The starting design was a 66-residue minibinder directed at the protein component of bacterial ribonuclease P, the enzyme that trims the 5′ ends of precursor tRNAs.

Target sequence: MGDSLSRDEKILKRAEYLRLSASGKKLHTRHFIILWSENGTERARLGITASRKLGNAVARNRVKRRVREYFRLCKDQFIAADFNFIAKKGADKLSCQEVCRELQKAVLSIRNLKCSNGCS

Starting binder sequence: QPFDYSEFSEEDQREIRNTIFLQLRMLIRDGFENAESLLSPDVLAFLEEGAEEESDAENYEIEFVQ

The two are predicted to dock like this:
Amino acid sequence: MGDSLSRDEKILKRAEYLRLSASGKKLHTRHFIILWSENGTERARLGITASRKLGNAVARNRVKRRVREYFRLCKDQFIAADFNFIAKKGADKLSCQEVCRELQKAVLSIRNLKCSNGCS
Amino acid sequence: QPFDYSEFSEEDQREIRNTIFLQLRMLIRDGFENAESLLSPDVLAFLEEGAEEESDAENYEIEFVQ
């Protein structure tokens, strides 16, 4: 019930994330791969990807919850882009503080690239 | 601009590839049968290099945050 998107809206959102995953800008950190592409809106949108190889459902949900919480608390650090955070092996073993530090470093790095590219 | 996968480790390339496979499968399931038409030849070649790994895509999940 919390997901009320129509079939056509779901297809459009998945197609956007397909293009992001295939053609978007990419960087990696020790425990995440981060894909992003500017979306022409005024806000960031976030996807979180996890493999069952990361761990059991509890471990995967913990990592996703920590990324989700960082996004919600620190939205002002994100440029207006679509993001996909892919959790790598070992991400489930990080403390909450370690996840936040790693994500903030990446998110601010991306913001600095945007400022650099805005003059060209 | 073409995506250059060579700067990523083989393990990271596999993670990216499986994310793409997952999204293709979900689009096709939802009725967009020509989802591969959204991908460039370079990306299609990248996927072909890991075709045996496609079965792993069902072990991936994506959550969209609102």

All structures and changes in binding described here came from computation, with nothing measured at the bench.

The binder gripped the target in two main ways. Its first helix lay across a target helix and the neighbouring sheet, with binder I20, Q23, L24 and L27 against the stretch from target I11 to A22. Its C-terminal segment ran alongside a target strand, making backbone hydrogen bonds from binder N59, E61, E63 and V65 to target R52, A50, I48 and L46, respectively. Around these contacts, acidic binder side chains paired with the target's lysines and arginines.

## Design 1: E11D

The E11D variant probably bound about as strongly as the starting design. Binder E11, in the first helix, had only grazed target K89, and the shorter aspartate made no lasting contact. The substitution kept the negative charge and gave up very little, which may explain the indifference. The starting sequence remained the working design.

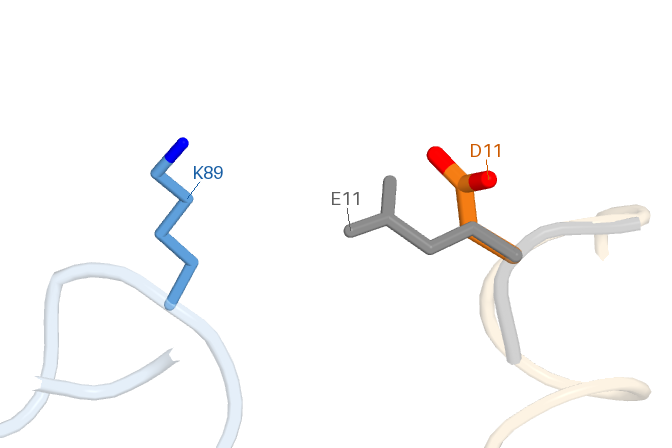
E11D beside target K89, with the old side chain in gray, the new one in orange and target residues in blue. Throughout, dashed lines are the polar contacts of just the one model drawn; only those that persist from model to model count as bonds in the text.

## Design 2: D12I/A35E

The interaction made by D12I/A35E was predicted to be far weaker than that of the working design, and the pair was dropped. Binder D12, in the first helix, had rested on target I33 and formed a salt bridge with target K88, which isoleucine cannot do. A35E put a charge in a loop at the fringe of the greasy target L18. The variant could not be placed with confidence, and either substitution may have been responsible.

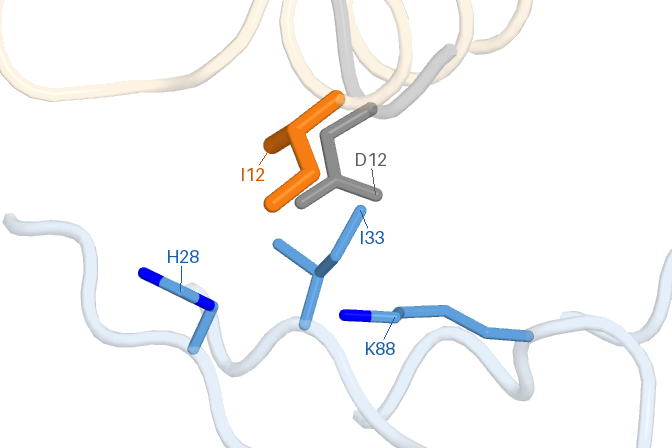
D12I with target H28, I33 and K88.

## Design 3: F8L/L38Q/E61R/I62V

In silico, F8L/L38Q/E61R/I62V lowered affinity for the target, so it was set aside. Binder F8 had covered target K26, L27 and H28, binder L38 had lain on target A15 and L18, and binder I62 had touched target Y17. All three became smaller or more polar. E61R also reversed a charge that had paired with target R60 and K64. Repulsion and poorer packing were both plausible, but no reliable complex emerged to show the new contacts.

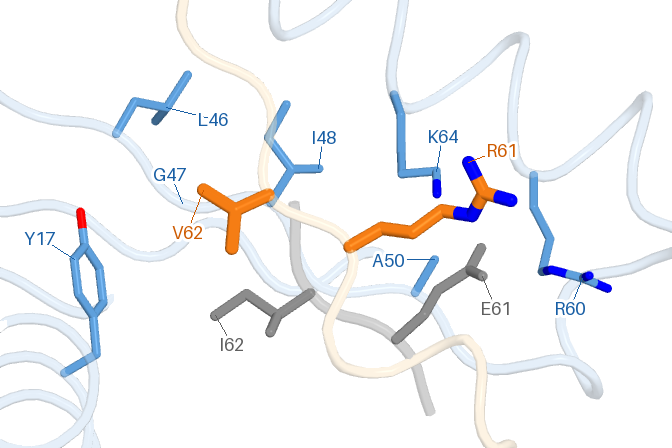
E61R and I62V overlaid on the working design's pose, with target Y17, I48, A50, R60 and K64 among the residues drawn.

## Design 4: E15K/T19A/N59R/E61D

A first look at E15K/T19A/N59R/E61D suggested much poorer predicted binding, and it went no further. In the binder's first helix, E15 and T19 had leaned on target I33 and I86. Binder N59 had lain against target R52, just ahead of E61 and its salt bridges. The variant brought two positive side chains to a basic surface, trimmed T19 and shortened the acid reaching for target R60 and K64. Any of these could have hurt, and the pose was too uncertain to say more.

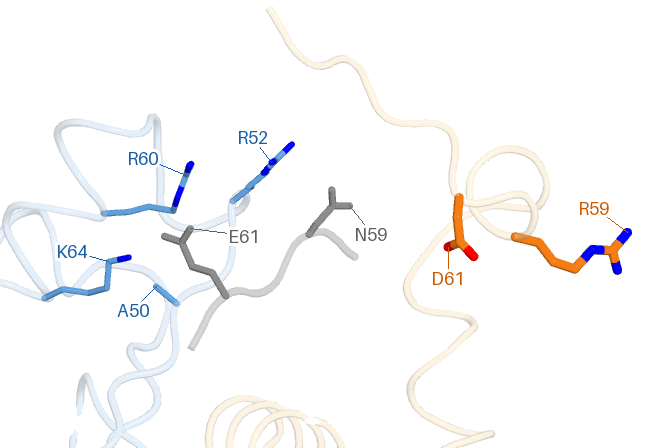
E61D and N59R overlaid on the working design's pose, with target A50, R52, R60 and K64.

## Design 5: L38W/N59W

After L38W/N59W, the binder was expected to hold the target more loosely, and the working design was kept. Binder L38 had fitted against target A15 and L18, while binder N59 had met target R52 at the start of the strand pairing. Tryptophan offers a broad surface for packing, but its rigid rings need room. Crowding at either site was one possible explanation, although there was no trustworthy pose in which to check it.

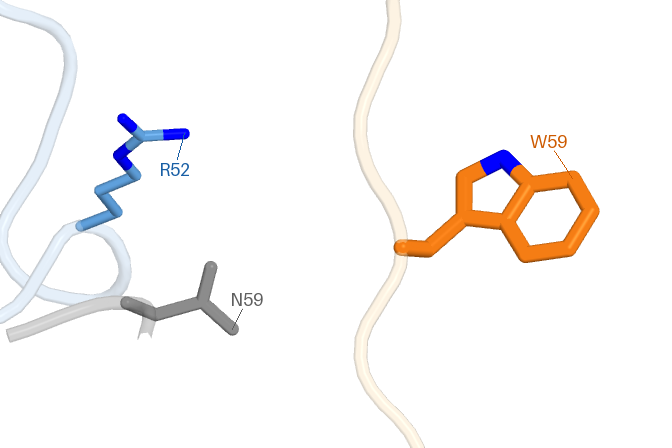
N59W overlaid on the working design's pose, next to target R52.

## Design 6: F3V/F8R/L39K/D56L

The F3V/F8R/L39K/D56L variant probably bound far less strongly and was discarded. Binder F3 and F8 had both pressed on target K26, binder L39 on target L18, and binder D56 had formed a salt bridge with target K53. Two hydrophobic contact residues became positively charged, an aromatic ring was lost at position 3, and an acidic partner disappeared. That combination seemed ill suited to a basic target, but the binder found no convincing placement and no single cause could be identified.

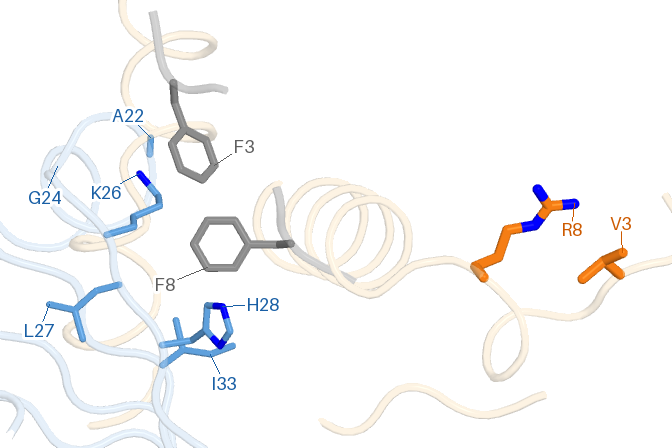
F8R and F3V overlaid on the working design's pose, with target A22, G24, K26, L27, H28 and I33.

## Design 7: D12F/Q23S/M26Y/L27Y

The modelled interaction of D12F/Q23S/M26Y/L27Y lost a great deal of strength, so the working design stood. All four sites lay in the binder's first helix. L27 had nestled among target I11, R14, A15 and L18, with binder M26 also on target R14, and tyrosines may have been too bulky there. Q23S shortened a side chain that had reached target Y17, L18 and S21, while D12F removed the acid facing target K88. Without a dependable pose, these remained possibilities.

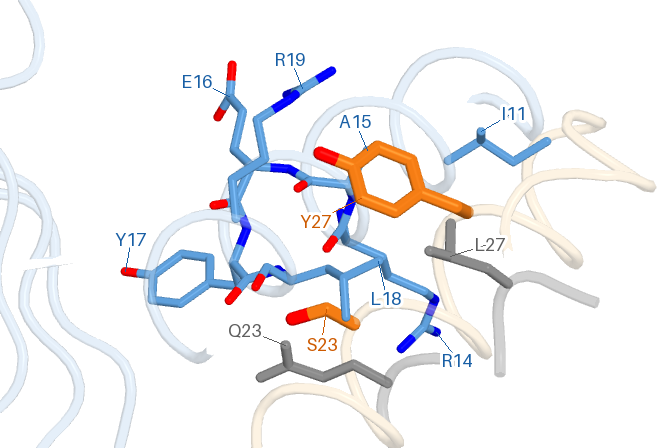
L27Y and Q23S overlaid on the working design's pose, with target I11, R14, A15, Y17 and L18 among the residues drawn.

## Design 8: E10K

In silico, E10K left affinity essentially unchanged, and it was not adopted. Neither side chain at this first-helix position made steady contact with the target. Elsewhere, binder E61 merely shifted its packing from target A50 to K64. Even a charge reversal was thus tolerated, presumably because it sat away from the interface.

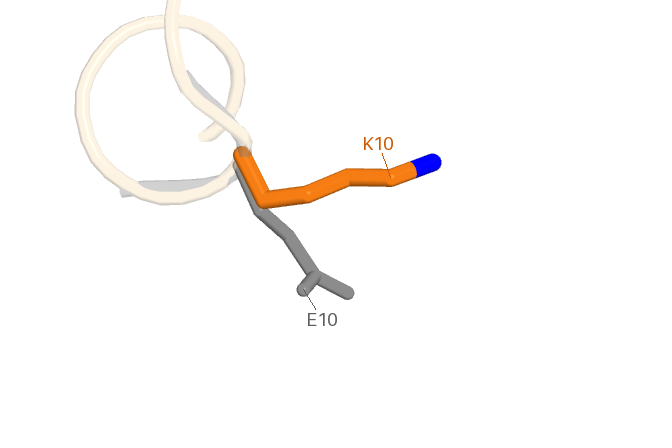
E10K, with no target residue near enough to be drawn.

## Design 9: I16L/Y60F

I16L/Y60F appeared neutral for predicted binding and did not replace the working design. In the first helix, binder I16 had touched target K26 and I33, whereas leucine met target L35. On the binder's strand, removing the hydroxyl of Y60 moved its contact from target S51 to T49. Binder F8 picked up target I33 as binder E15 let go of it. These conservative substitutions seemed to trade contacts for others of similar worth.

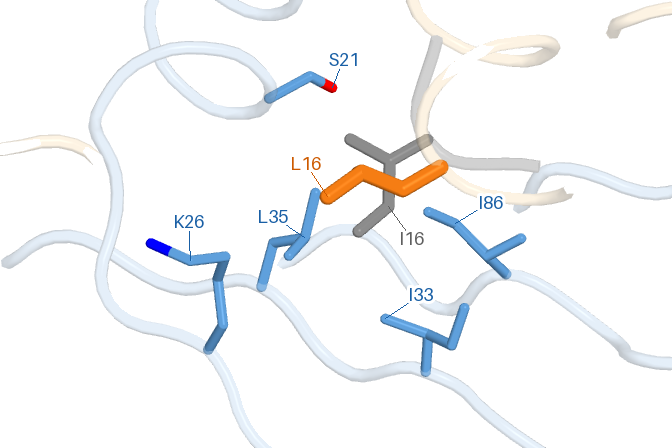
I16L with target S21, K26, I33, L35 and I86.

## Design 10: F64Q

With F64Q, the binder was expected to hold on about as tightly as before, so phenylalanine stayed. Binder F64, on the strand, had lain against target K13 and Y17. Glutamine kept both contacts and added a hydrogen bond to target K13. The position evidently did not require an aromatic ring, and the new bond may simply have offset the lost hydrophobic surface.

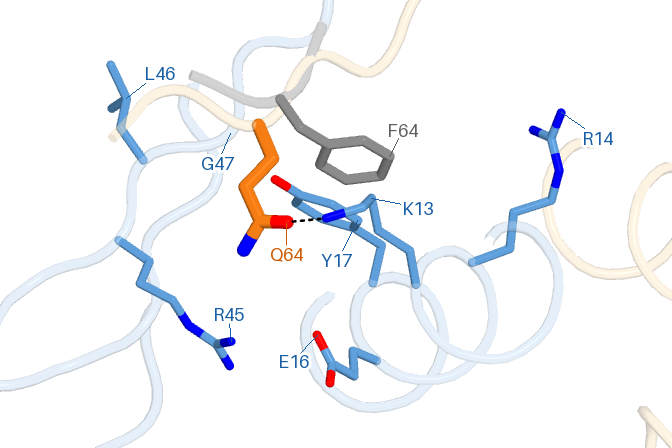
F64Q with target K13, R14, Y17 and neighbouring residues.

## Design 11: F3E/R29E

The F3E/R29E variant probably bound far more strongly, and it became the working design. Binder F3, in the N-terminal loop, had rested on target K26, while the glutamate only brushed target S23. Position 29, in the first helix, had no steady contact before or after. Binder Q23 gained a hydrogen bond to the backbone of target Y17, but the contacts hardly explained so large a gain. Both substitutions made the binder more negative, which may have suited the basic target; their separate contributions were unknown.

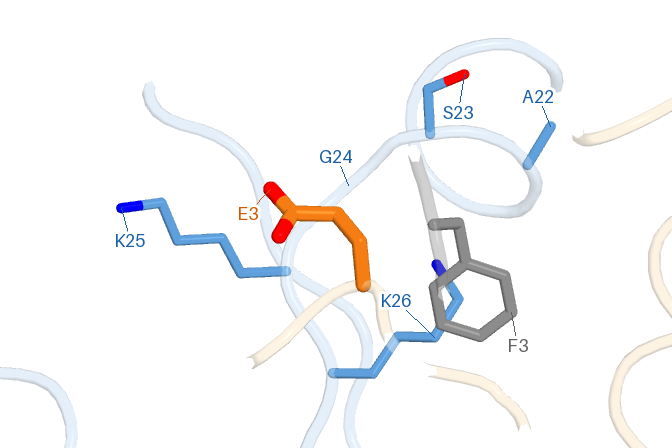
F3E with target A22, S23, G24, K25 and K26.

## Design 12: Q23L

The interaction made by Q23L was predicted to gain strength over the working design, and the substitution was carried forward. Binder Q23 had touched target L18 and hydrogen-bonded to target S21 and the backbone of Y17. Leucine gave up those bonds and packed against both Y17 and L18. Burying a polar amide costs it favorable contact with water, so a nonpolar side chain may have suited this patch better. Elsewhere, binder P2 gained a backbone hydrogen bond to target K26, and binder D56 regained its salt bridge with target K53.

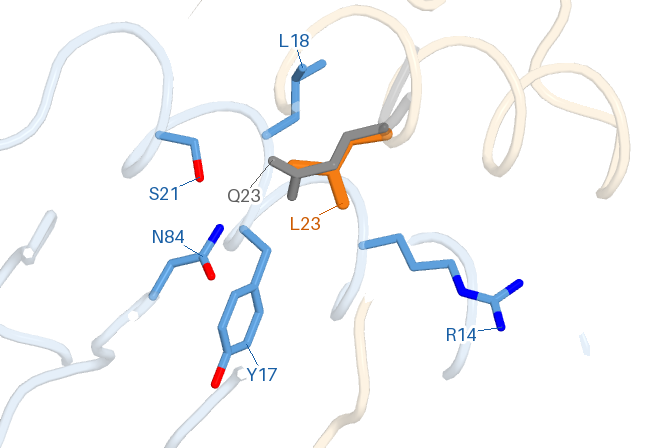
Q23L with target R14, Y17, L18, S21 and N84.

## Design 13: N59D

In silico, N59D sharply lowered affinity, and the asparagine was retained. Binder position 59, at the end of the third helix, made the same backbone hydrogen bond with target R52 in both versions, so the contacts did not account for the loss. An acid beside an arginine might have looked attractive, yet no salt bridge appeared. Adding negative charge was clearly not a general recipe.

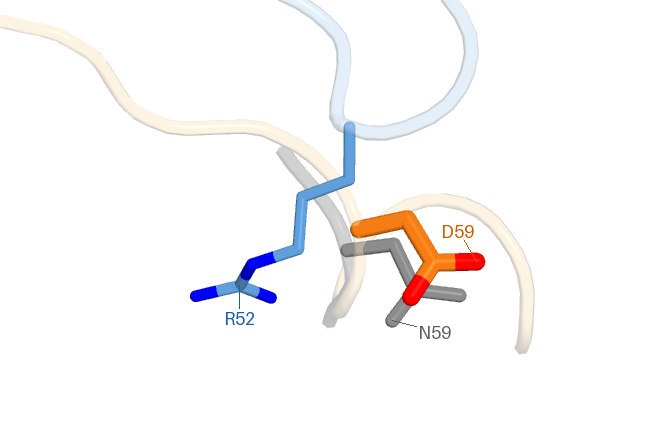
N59D next to target R52.

## Design 14: E7Q/F32M/V43A/E48A

E7Q/F32M/V43A/E48A looked helpful for predicted binding, and all four substitutions entered the working design. Binder positions 7 and 48 had no steady target contact in either form. The loop residue F32 had touched target I11, a contact that methionine did not hold here. In the second helix, V43 had rested on target A22, while alanine only skimmed A22 and S23. Lost contacts could not explain a gain. Alanine favors helices and may have steadied the binder, but none of the four was tested alone.

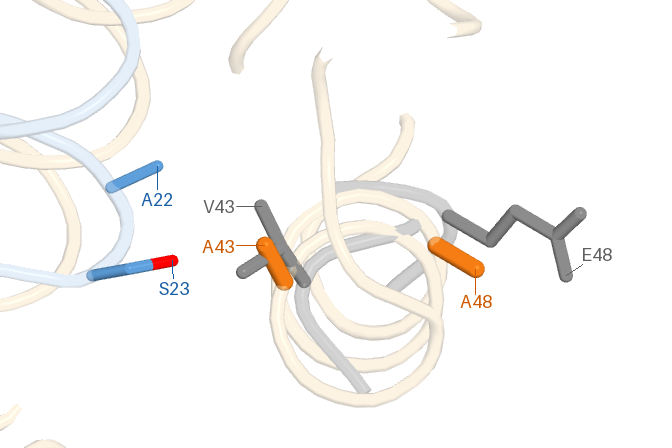
V43A and E48A, with target A22 and S23.

## Design 15: Y5F/E10K/E15D/N18I

After Y5F/E10K/E15D/N18I, the binder was expected to grip more tightly, making this the new working design. Binder F5 stayed on target K26 but lost the tyrosine's hydrogen bond to the backbone of target A22. Binder E15 had lain on target I33, whereas D15 formed a salt bridge with target K53, as binder E11 now did too. Binder I16 also reached target L35. Positions 10 and 18 made no steady contact, and E10K had earlier been neutral alone. The paired acids offered a plausible explanation, though E15D was never isolated.

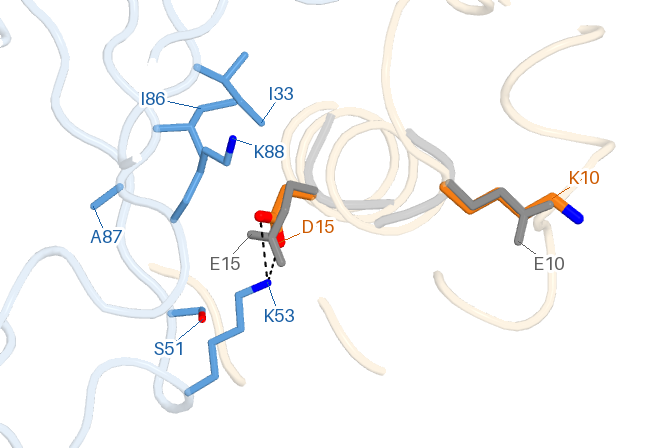
E15D and E10K, with target I33, S51, K53, I86, A87 and K88.

## Design 16: F5V/L38I/L39F/E63L

The F5V/L38I/L39F/E63L variant probably bound much less strongly and was not kept. Binder E63, on the strand, had formed a salt bridge with target R68, which leucine could not replace. F5V shrank the side chain on target K26, and L38I and L39F reshaped the binder loop covering target L18. The new pose was unreliable, leaving the cause unresolved.

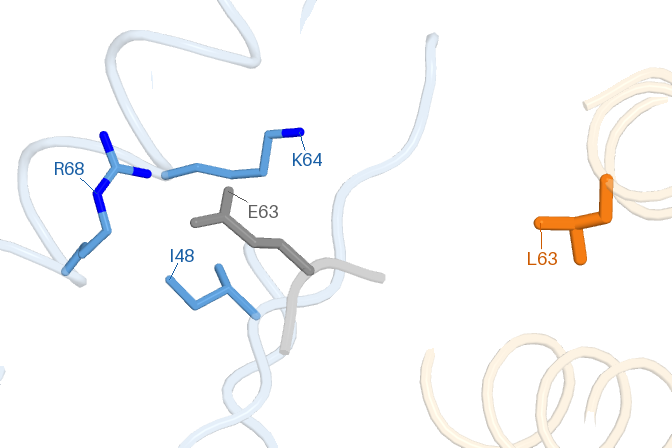
E63L overlaid on the working design's pose, with target I48, K64 and R68.

## What the predictions favored

Design 15 was the best overall, with a confidently modelled interface and far stronger predicted binding than the start. It accumulated the substitutions of designs 11, 12, 14 and 15.

Final binder sequence: QPEDFSQFSKEDQRDIRITIFLLLRMLIEDGMENAESLLSPDALAFLAEGAEEESDAENYEIEFVQ

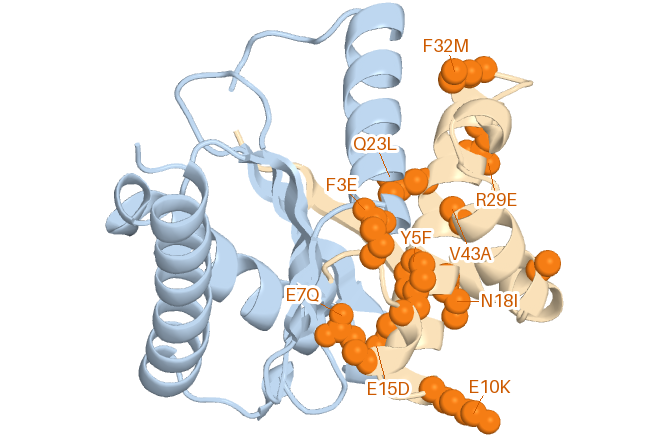
The final complex, with the target in pale blue, the binder in pale orange and side chains that differ from the start as orange spheres.

The predictions favored a hydrophobic face over target I11, A15, Y17, L18 and A22, supplied by binder I20, L23, L24, L27, L38 and L39. Leucine at 23 was the one gain traced to a single substitution. Binder F5 and F8 covered the region around target K26, while binder positions 59, 61, 63 and 65 paired through their backbones with the target strand.

Around this core, the favored design placed acids against particular target charges: binder E11 and D15 at K53, D12 at K88, D30 at R14, E61 at R60 and K64, and E63 at R68. Binder position 10 tolerated lysine and position 64 glutamine, while asparagine was strongly preferred to aspartate at 59.

The predictions argued against removing or reversing the acids at binder 12, 61 and 63, and against putting bulky rings or polar groups in place of the leucines at 27, 38 and 39. Those warnings came from combined substitutions, so they were less certain for any one position.